Edits to a small binder for the transcriptional regulator MalT

The target is MalT, a bacterial HTH-type transcriptional regulator best known for switching on genes for maltose use. The chain used here may be only one domain of it. Every structure and every binding effect below is computed; none has been measured.

Target sequence: MPACCAISSSTTRGVVNHSELTLLEESLKALPWESLLENPRLVLLQAWLMQSQHRYSEVNTLLARAEQEMESDMDTTLHGEFNALRAQVAINDGDPEEAERLAMVALDELPLANFYSRIVATSVHGEVLHCKGELTRSLSLMQQTEQMARRHDVWHYALWSLIQQAKFYLLRGSCRRPGESGKGVPADSRTAS

The site is a helical surface. Its oily part includes Trp155, Leu159, Leu162, Ile163, Ala166, Tyr169 and Leu170, and Arg150, His156 and Lys167 add charge and polarity around it. The binder is a 63-residue miniprotein with three helices.

Starting binder sequence: MSEEDEEDLIESLAELLSEGEFNPDELEEFKDELERSNGGGDSEFADRIFDIFEKQMRRIRRR

In silico complex, binder last:
């Protein structure tokens, strides 16, 4: 299960604590829509804040509206950044097939220098591979994501990537011993140790 | 999976938590996610992972 709510507080550049996130959100809400479209990365920032609050339908609505109204003014890189966020929302919302499609489109659209959105898309791809049972490929992508995130000081995605790797190891061990510790272990087993 | 892979992951986690900029609430959420995935499992690997989180959260809270 993706737990990307912890990721959201780290995705806004320069935001340090909860009071600053609240102030940022209020500031963004105070801007007229036309002002947001003049600096469309503010739309993206607002969408990430909504994602952090699990407001997935609102994220999709906001991005679709912005995309429709910008039309020819929307460049491929911005479209890729929108699609990376859409991929994150899709995996969080339980649609791994759509998440995979969006992540792959985002990676095709994003220049290599756009490290943040590429980290997001690669992370989502790794999570999808895990959902499909392709554990070796998933671990490889999570290691790649962690290295890229550390290189660029994207601390929360670096930690998230290590968490995903740890989950793979924990789940494999737990699944192979599904009743040893929790299923009817007598109290005398505890004392015999 | 090999013990070398587990050891490498433990080292990477400890290093990241010491170097990175995290607040305690974020670390608690990540730890909770791991605990849910572990399902109350009892392994040396799990013990070491959770110990690293607890130590780092205590250090951050003392600052």
């Amino acid at each position: 299960m993706p737990a990307c709510c912890a990721i959201s507080s780290s995705t806004t550049r320069g935001v340090v604590n909860h009071s600053e996130l609240t102030l940022l959100e209020e500031s963004l809400k105070a801007l007229p829509w036309e002002s947001l479209l003049e600096n469309p990365r503010l739309v993206l920032l607002q969408a990430w804040l909504m994602q952090s609050q699990h407001r997935y339908s609102e994220v999709n609505t906001l991005l679709a509206r912005a995309e429709q109204e910008m039309e020819s003014d929307m460049d491929t890189t911005l479209h890729g950044e929108f699609n990376a966020l859409r991929a994150q929302v899709a995996i969080n919302d339980g649609d791994p097939e759509e998440a995979e499609r969006l992540a792959m489109v985002a990676l095709d659209e994003l220049p290599l220098a756009n490290f943040y959105s590429r980290i997001v898309a690669t992370s989502v791809h790794g999570e999808v591979l895990h959902c499909k049972g392709e554990l070796t490929r998933s671990l490889s992508l999570m290691q790649q994501t962690e290295q890229m995130a550390r290189r660029h000081d994207v601390w929360h995605y670096a930690l998230w990537s290590l968490i995903q790797q740890a989950k793979f190891y924990l789940l494999r061990g737990s699944c192979r011993r599904p009743g040893e510790s929790g299923k009817g272990v007598p109290a005398d087993s505890r004392t015999a140790s | 999976m090999s013990e070398e892979d587990e050891e490498d992951l433990i080292e990477s986690l400890a290093e990241l938590l010491s170097e990175g900029e995290f607040n305690p609430d974020e670390l608690e959420e990540f730890k909770d996610e791991l605990e849910r995935s572990n399902g109350g499992g009892d392994s040396e690997f799990a013990d070491r992972i959770f110990d690293i989180f607890e130590k780092q959260m205590r250090r951050i809270r003392r600052r």

In the starting model, helix 1 of the binder lays Leu9, Leu13, Leu16 and Leu17 against the oily surface. Phe22, in the loop that follows, meets Trp155, His156 and Leu159. Helix 2 adds Phe30 and Leu34, and helix 3 adds Phe45 and Phe53. Around them, the binder's Glu15 and Glu19 pair with the target's Arg150, and its Glu33 pairs with Lys167. Each variant below is built on the working design, meaning the best one so far, and is compared with it.

Variant 1. Where does the p.Leu9Ile/p.Ser37Ala/p.Ser43Pro variant land relative to the working design? Prediction: far below it, so none of the three edits is kept. In the working design, Leu9 on helix 1 rests against the target's Leu162, Gln165, Ala166 and Tyr169, Ser37 on helix 2 lies along Lys167, and Ser43 sits in a loop without steady contact. With the edits, the model can no longer place the binder reliably. Proline is rigid and may disturb the loop, but that is an inference, and the three edits cannot be told apart here.

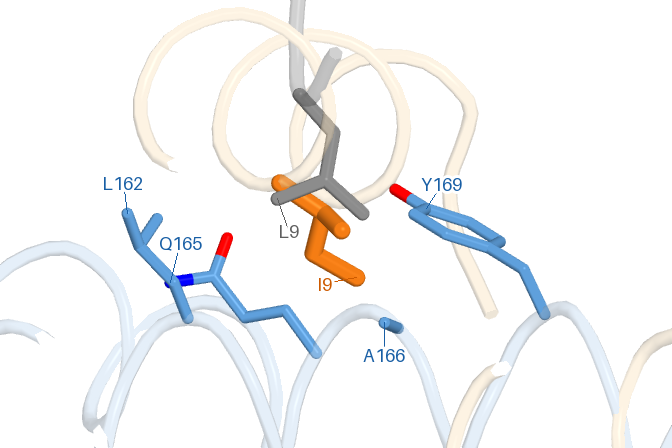
Close-up of p.Leu9Ile laid onto the earlier design's pose, with the old side chain gray, the new one orange and the target's Leu162, Gln165, Ala166 and Tyr169 blue. Dashes in these pictures mark polar contacts in a single prediction; the text counts only contacts that most of the models share.

Variant 2. Does the p.Glu19Trp/p.Gly20Leu variant enhance binding of the binder to the target? Prediction: no, it reduces binding by a wide margin, and the working design stays as it was. Glu19, near the end of helix 1, forms a salt bridge with the target's Arg150, while Gly20, next to it in the loop, only grazes Trp155. No trustworthy placement remains after the edits. A likely reason is that two large, oily side chains are hard to fit where the chain leaves the helix, though the pair was tested only together.

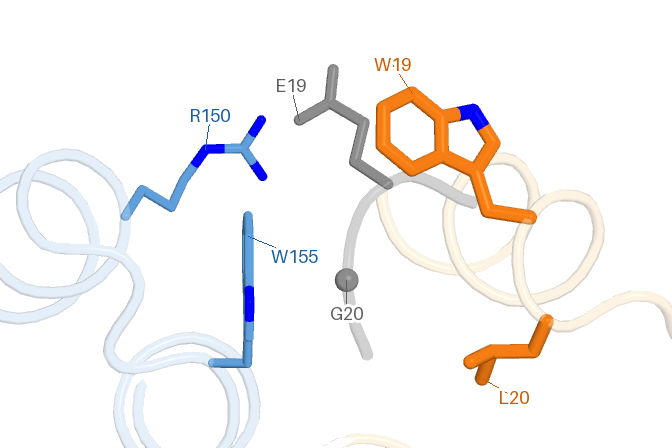
Close-up of p.Glu19Trp/p.Gly20Leu laid onto the earlier design's pose, with the target's Arg150 and Trp155.

Variant 3. With respect to the target, does the p.Leu16Val/p.Glu26Leu variant of the binder bind more tightly than the working design? Prediction: no; binding is much weaker, and both edits are dropped. Leu16 sits mid-interface on helix 1, touching the target's Arg150, Trp155, Ala158, Leu159 and Leu162. Glu26, on helix 2, hydrogen-bonds to His156. The variant has no dependable pose in which to look for replacements. Valine is only slightly smaller than leucine, and the known contacts do not explain so large a fall.

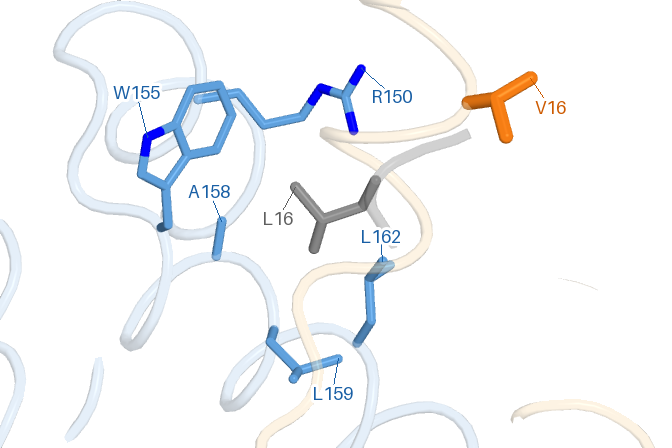
Close-up of p.Leu16Val laid onto the earlier design's pose, with the target's Arg150, Trp155, Ala158, Leu159 and Leu162.

Variant 4. Could p.Glu6Gln/p.Gly41Arg cost the binder some of its grip on the target? Prediction: no, the grip tightens, and both edits are carried forward. Residue 6, on helix 1, has no steady contact with the target either as Glu or as Gln. Residue 41 lies in the loop between helices 2 and 3. As glycine it touches nothing steadily; as arginine its side chain hydrogen-bonds to the backbone of the target's Leu170. The new bond may account for some of the gain, since glycine has no side chain to offer, but the two edits were made together.

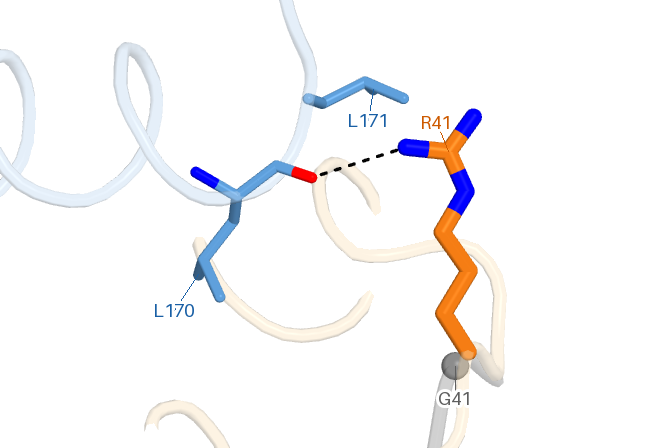
Close-up of p.Gly41Arg, with the old binder laid onto the new pose and the target's Leu170 and Leu171 drawn.

Variant 5. Where does the p.Leu9Met/p.Leu13Ala/p.Phe22Leu/p.Phe45Leu variant land relative to the working design? Prediction: far below it, and nothing is carried forward. All four old side chains are oily contacts: Leu9 against the target's Gln165, Ala166 and Tyr169, Leu13 against Leu162, Phe22 against Trp155 and Leu159, and Phe45, on helix 3, against Tyr169 and Leu170. The model loses its confident placement. The set removes two aromatic rings and trims a leucine to alanine, so lost oily surface is a reasonable inference, with no single edit to blame.

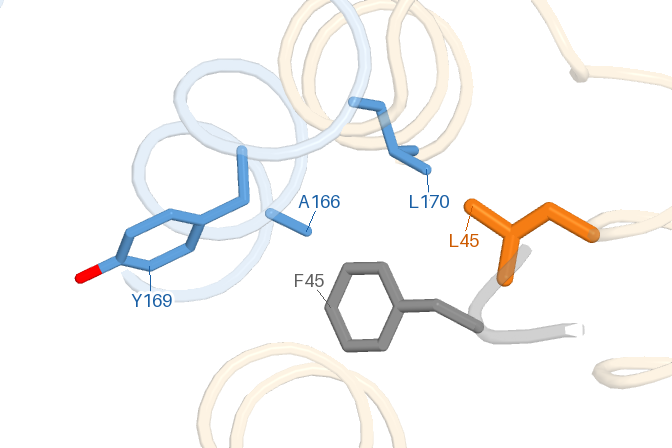
Close-up of p.Phe45Leu laid onto the earlier design's pose, with the target's Ala166, Tyr169 and Leu170.

Variant 6. Does the p.Asp42Asn/p.Lys55Ala variant enhance binding of the binder to the target? Prediction: no, binding is essentially unaltered, and the working design is kept. Asp42 is in the loop before helix 3 and Lys55 is on helix 3. Neither has a steady contact with the target, and neither do their replacements, which fits the flat result. Elsewhere, the salt bridge between the binder's Glu15 and the target's Arg150 disappears from the model without a visible penalty.

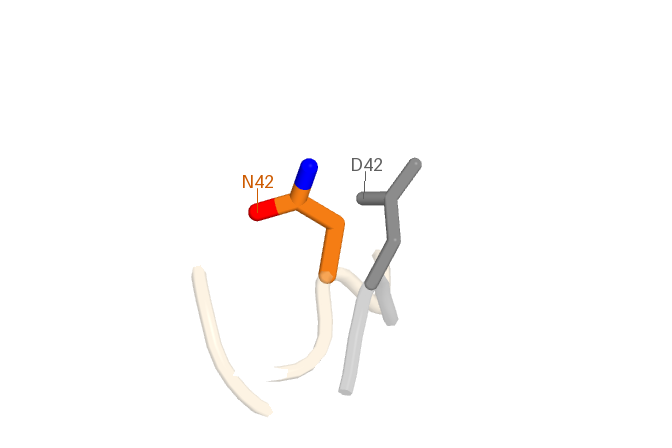
Close-up of p.Asp42Asn, with the old binder laid onto the new pose and no target residue close enough to be drawn.

Variant 7. With respect to the target, does the p.Ser2Asp/p.Leu9Ile/p.Leu16Val/p.Arg36Glu variant of the binder bind more tightly than the working design? Prediction: yes, it binds more tightly, and all four edits join the working design. Ser2, at the start of helix 1, had no steady contact; Asp2 touches the target's Tyr169 and forms a salt bridge with Arg172. Ile9 and Val16 keep the contacts of the leucines they replace, and Glu36, on helix 2, now lies against Lys183. The pose shifts too: Ser12 gains hydrogen bonds to Glu146 and Arg150, and Asp5 gains one to Tyr169, while Met1, Leu13 and Glu19 each lose a contact. An acid facing a basic residue plausibly helps, but the edits are not separated.

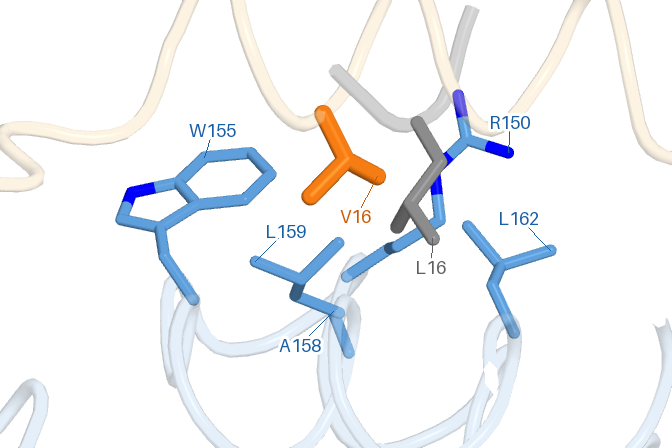
Close-up of p.Leu16Val, with the target's Arg150, Trp155, Ala158, Leu159 and Leu162.

Variant 8. Could p.Phe22Leu/p.Glu33Arg cost the binder some of its grip on the target? Prediction: yes, the grip loosens severely, and both edits are dropped. Phe22 contacts the target's Trp155, His156 and Leu159 from its loop. Glu33, on helix 2, touches Trp160 and forms a salt bridge with Lys167. The variant gives no reliable pose. Arginine at 33 would bring positive charge toward a lysine, which probably hurts, but the loss of the ring at 22 may matter as well.

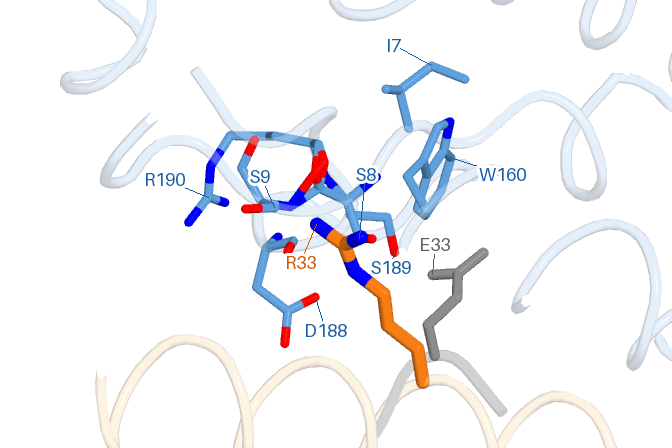
Close-up of p.Glu33Arg laid onto the earlier design's pose, with Trp160 and nearby target residues including Ser9 and Asp188.

Variant 9. Where does the p.Asp8Arg/p.Glu19Ala/p.Phe30Tyr variant land relative to the working design? Prediction: above it, and the three edits are carried forward. Asp8, on helix 1, had no steady contact; Arg8 forms a salt bridge with the target's Glu146 and a hydrogen bond to Gln165. Ala19 still touches Trp155. Tyr30, on helix 2, keeps Leu159, Trp160 and Ile163 and exchanges His156 for Val15. As the pose shifts, Leu13 meets Leu162, Leu34 meets Leu170, and Arg41 bonds to the backbone of Leu170, while Glu33 leaves Trp160. The opposite charges at 8 and Glu146 are a likely contributor, not a proven one.

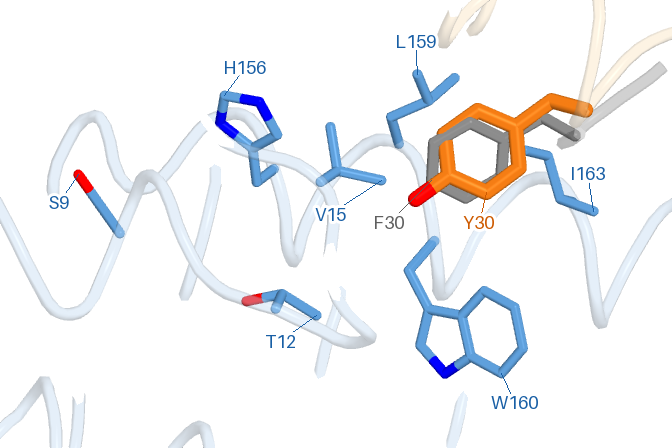
Close-up of p.Phe30Tyr, with target residues including Val15, His156, Leu159, Trp160 and Ile163.

Variant 10. Does the p.Glu15Ile/p.Phe53Met variant enhance binding of the binder to the target? Prediction: no, binding is about the same, so neither edit is adopted. On helix 1, Glu15 forms a salt bridge with the target's Arg150, whereas Ile15 scarcely reaches it. On helix 3, Met53 holds the same contact with Ile163 that Phe53 had, and Leu34 gains one with Ala166. Methionine is also large and oily, which may be why it can stand in at 53.

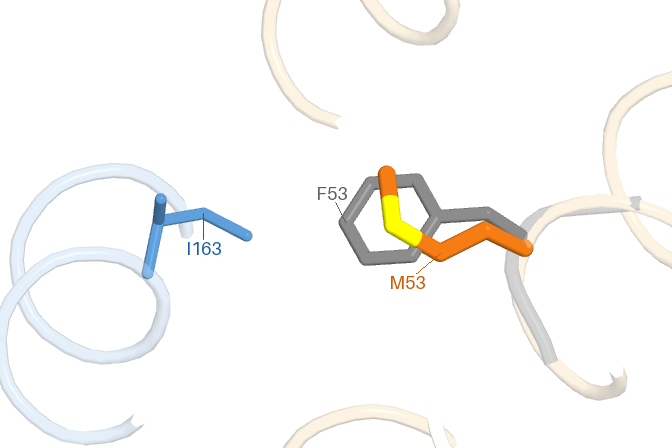
Close-up of p.Phe53Met, with the old binder laid onto the new pose and the target's Ile163 drawn.

Variant 11. With respect to the target, does the p.Phe22Tyr/p.Glu33Gln variant of the binder bind more tightly than the working design? Prediction: no, binding is essentially unchanged, and the working design stands. Tyr22 still meets the target's Trp155, His156 and Leu159, as might be expected when the aromatic ring is retained. Gln33 gives up the salt bridge with Lys167 but hydrogen-bonds to the same lysine.

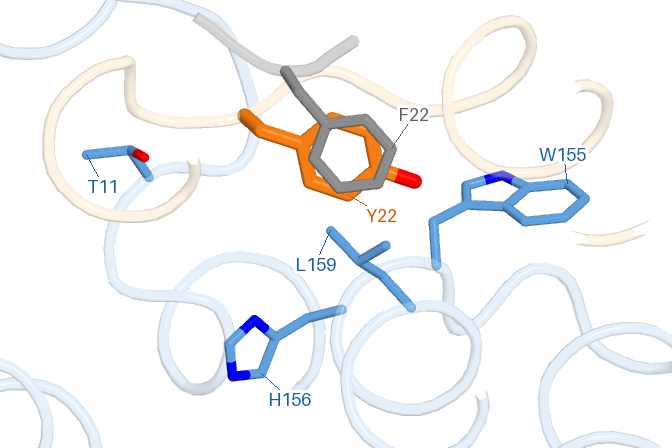
Close-up of p.Phe22Tyr, with the target's Thr11, Trp155, His156 and Leu159.

Variant 12. Could p.Ile9Pro/p.Val16Asn/p.Glu33Lys/p.Ile49Val cost the binder some of its grip on the target? Prediction: yes, the grip loosens drastically, and none of the edits is kept. Ile9 and Val16 are oily contacts on helix 1, the first with the target's Gln165, Ala166 and Tyr169, the second with the surface from Arg150 to Leu162. Glu33 pairs with Lys167, and Ile49, on helix 3, lightly brushes Ala166. The placement falls apart in the model. Proline inside a helix, a polar residue in an oily patch and a lysine facing a lysine are all plausible causes, and they cannot be ranked.

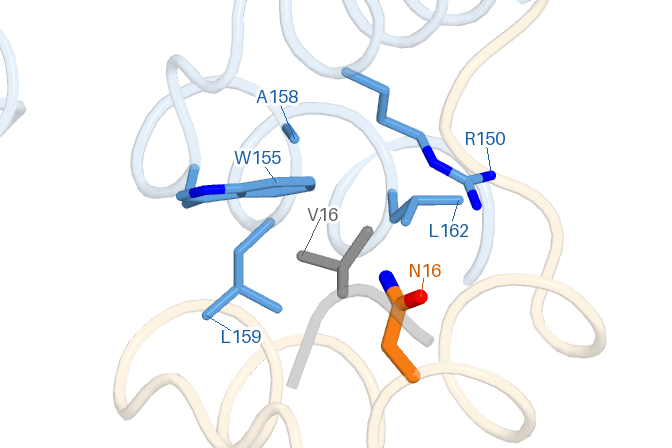
Close-up of p.Val16Asn laid onto the earlier design's pose, with the target's Arg150, Trp155, Ala158, Leu159 and Leu162.

Variant 13. Where does the p.Asp5Glu/p.Glu15Ala variant land relative to the working design? Prediction: on par, so the working design does not change. Both residues are on helix 1. Glu5 keeps the hydrogen bond to the target's Gln143 and the contact with Tyr169, but loses the hydrogen bond to Tyr169. Ala15 gives up the salt bridge with Arg150. Glutamate carries the same charge as aspartate, which may explain why most of the contacts at 5 survive.

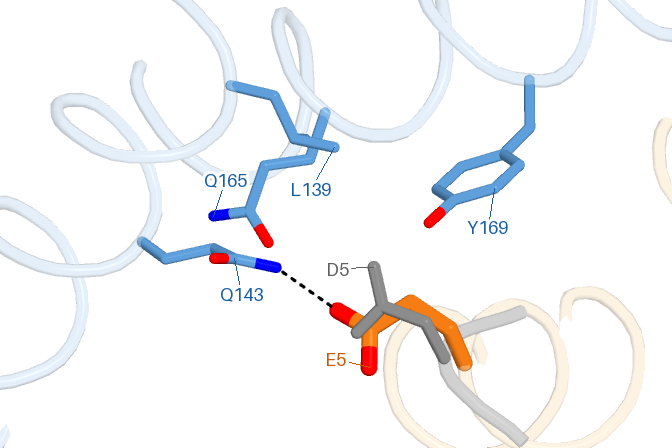
Close-up of p.Asp5Glu, with the target's Leu139, Gln143, Gln165 and Tyr169.

Variant 14. Does the p.Ser12Ala/p.Glu15Gln/p.Glu26Val variant enhance binding of the binder to the target? Prediction: no, binding stays about level, and the edits are set aside. Ala12 keeps its contact with the target's Leu162 but loses the hydrogen bonds to Glu146 and Arg150. Gln15 replaces a salt bridge to Arg150 with a hydrogen bond. Val26 loses both Val15 and the hydrogen bond to His156. The pose shifts a little, and the contacts alone do not show why these losses cost so little.

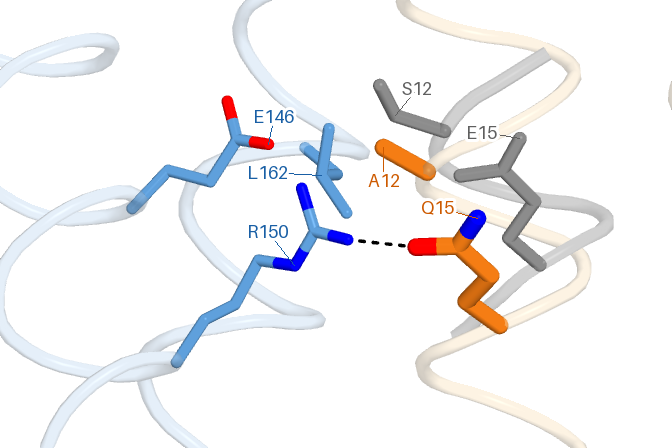
Close-up of p.Ser12Ala/p.Glu15Gln, with the target's Glu146, Arg150 and Leu162.

Variant 15. With respect to the target, does the p.Arg8Leu/p.Ser12Leu/p.Phe22Met/p.Phe45His variant of the binder bind more tightly than the working design? Prediction: no; binding is far weaker, and all four edits are dropped. Arg8 pairs with the target's Glu146, Ser12 bonds to Glu146 and Arg150, Phe22 covers Trp155, His156 and Leu159, and Phe45 covers Ala166, Tyr169 and Leu170. No dependable pose survives. The set discards a charge pair and two phenylalanines at once, a likely but undivided cause.

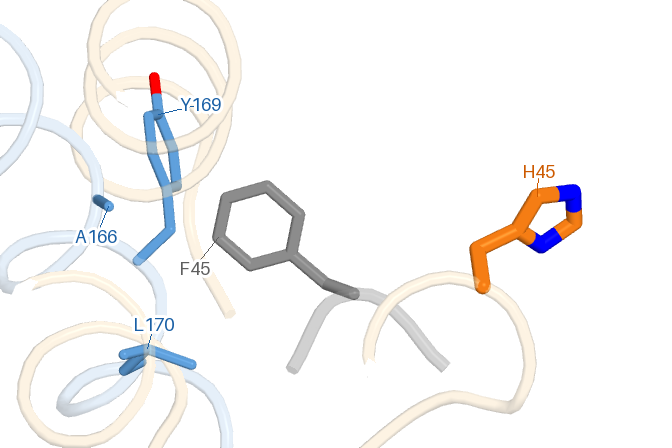
Close-up of p.Phe45His laid onto the earlier design's pose, with the target's Ala166, Tyr169 and Leu170.

Variant 16. Could p.Asn23Thr/p.Ser37Ala/p.Ala46Leu cost the binder some of its grip on the target? Prediction: no, the grip stays much as before, and the working design is retained. Residue 23, in the loop, has no steady contact either way. Ala37 still lies along the target's Lys167. Leu46, on helix 3, now rests on Leu170, which Ala46 barely met. Glu33 gains a hydrogen bond to Gln164, but Ser12 loses the one to Glu146 and Arg41 comes near the like-charged Arg177. These small gains and losses may offset one another.

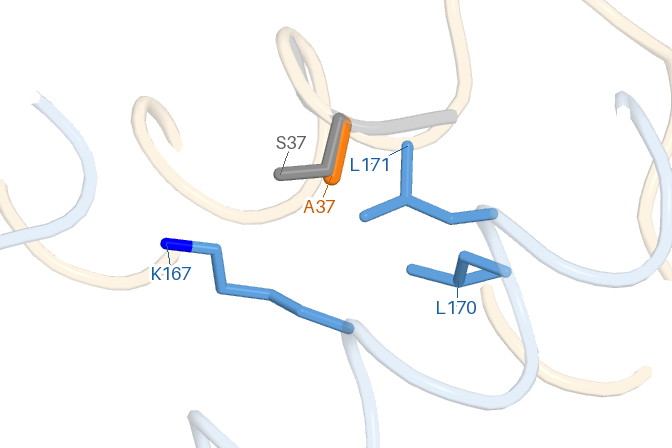
Close-up of p.Ser37Ala, with the target's Lys167, Leu170 and Leu171.

The best design overall is therefore the one set by variant 9. It carries nine edits: p.Ser2Asp, p.Glu6Gln, p.Asp8Arg, p.Leu9Ile, p.Leu16Val, p.Glu19Ala, p.Phe30Tyr, p.Arg36Glu and p.Gly41Arg. It is predicted to bind far better than the starting design, with a confidently modelled interface.

Final binder sequence: MDEEDQERIIESLAEVLSAGEFNPDELEEYKDELEESNGGRDSEFADRIFDIFEKQMRRIRRR

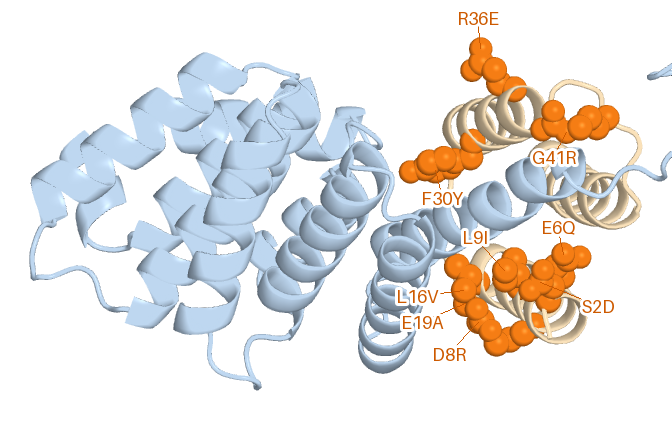
The whole final complex, target pale blue and binder pale orange, with the side chains that differ from the start as orange spheres.

What does this target want from a binder? The predictions favor an oily core. On helix 1, positions 9 and 16 accept leucine or isoleucine and leucine or valine respectively, and Leu13 and Leu17 add to the same surface. Both p.Leu9Ile and p.Leu16Val appear in groups that failed and in one that succeeded, so the accompanying edits matter. Position 22 favors an aromatic ring: tyrosine holds level, while leucine and methionine appear only in failed groups. Phe45 looks similar, since leucine and histidine there also failed in company. Position 30 suits phenylalanine or tyrosine, and position 53 tolerates methionine.

Around that core, charge should complement the target. Asp2 facing Arg172, Arg8 facing Glu146 and Arg41 reaching the backbone of Leu170 all arrived in improved designs, though never alone. Position 33, beside Lys167, accepts glutamate or glutamine; arginine and lysine there appear only in failures. Not every polar contact is essential, because changes at 15 that weaken or remove its salt bridge with Arg150 leave predicted binding level.

The predictions advise against proline at 9 or 43, bulky residues at 19 and 20 together, asparagine at 16, and replacing several core side chains at once. Each of these warnings comes from combined edits, so each is a caution, not a rule.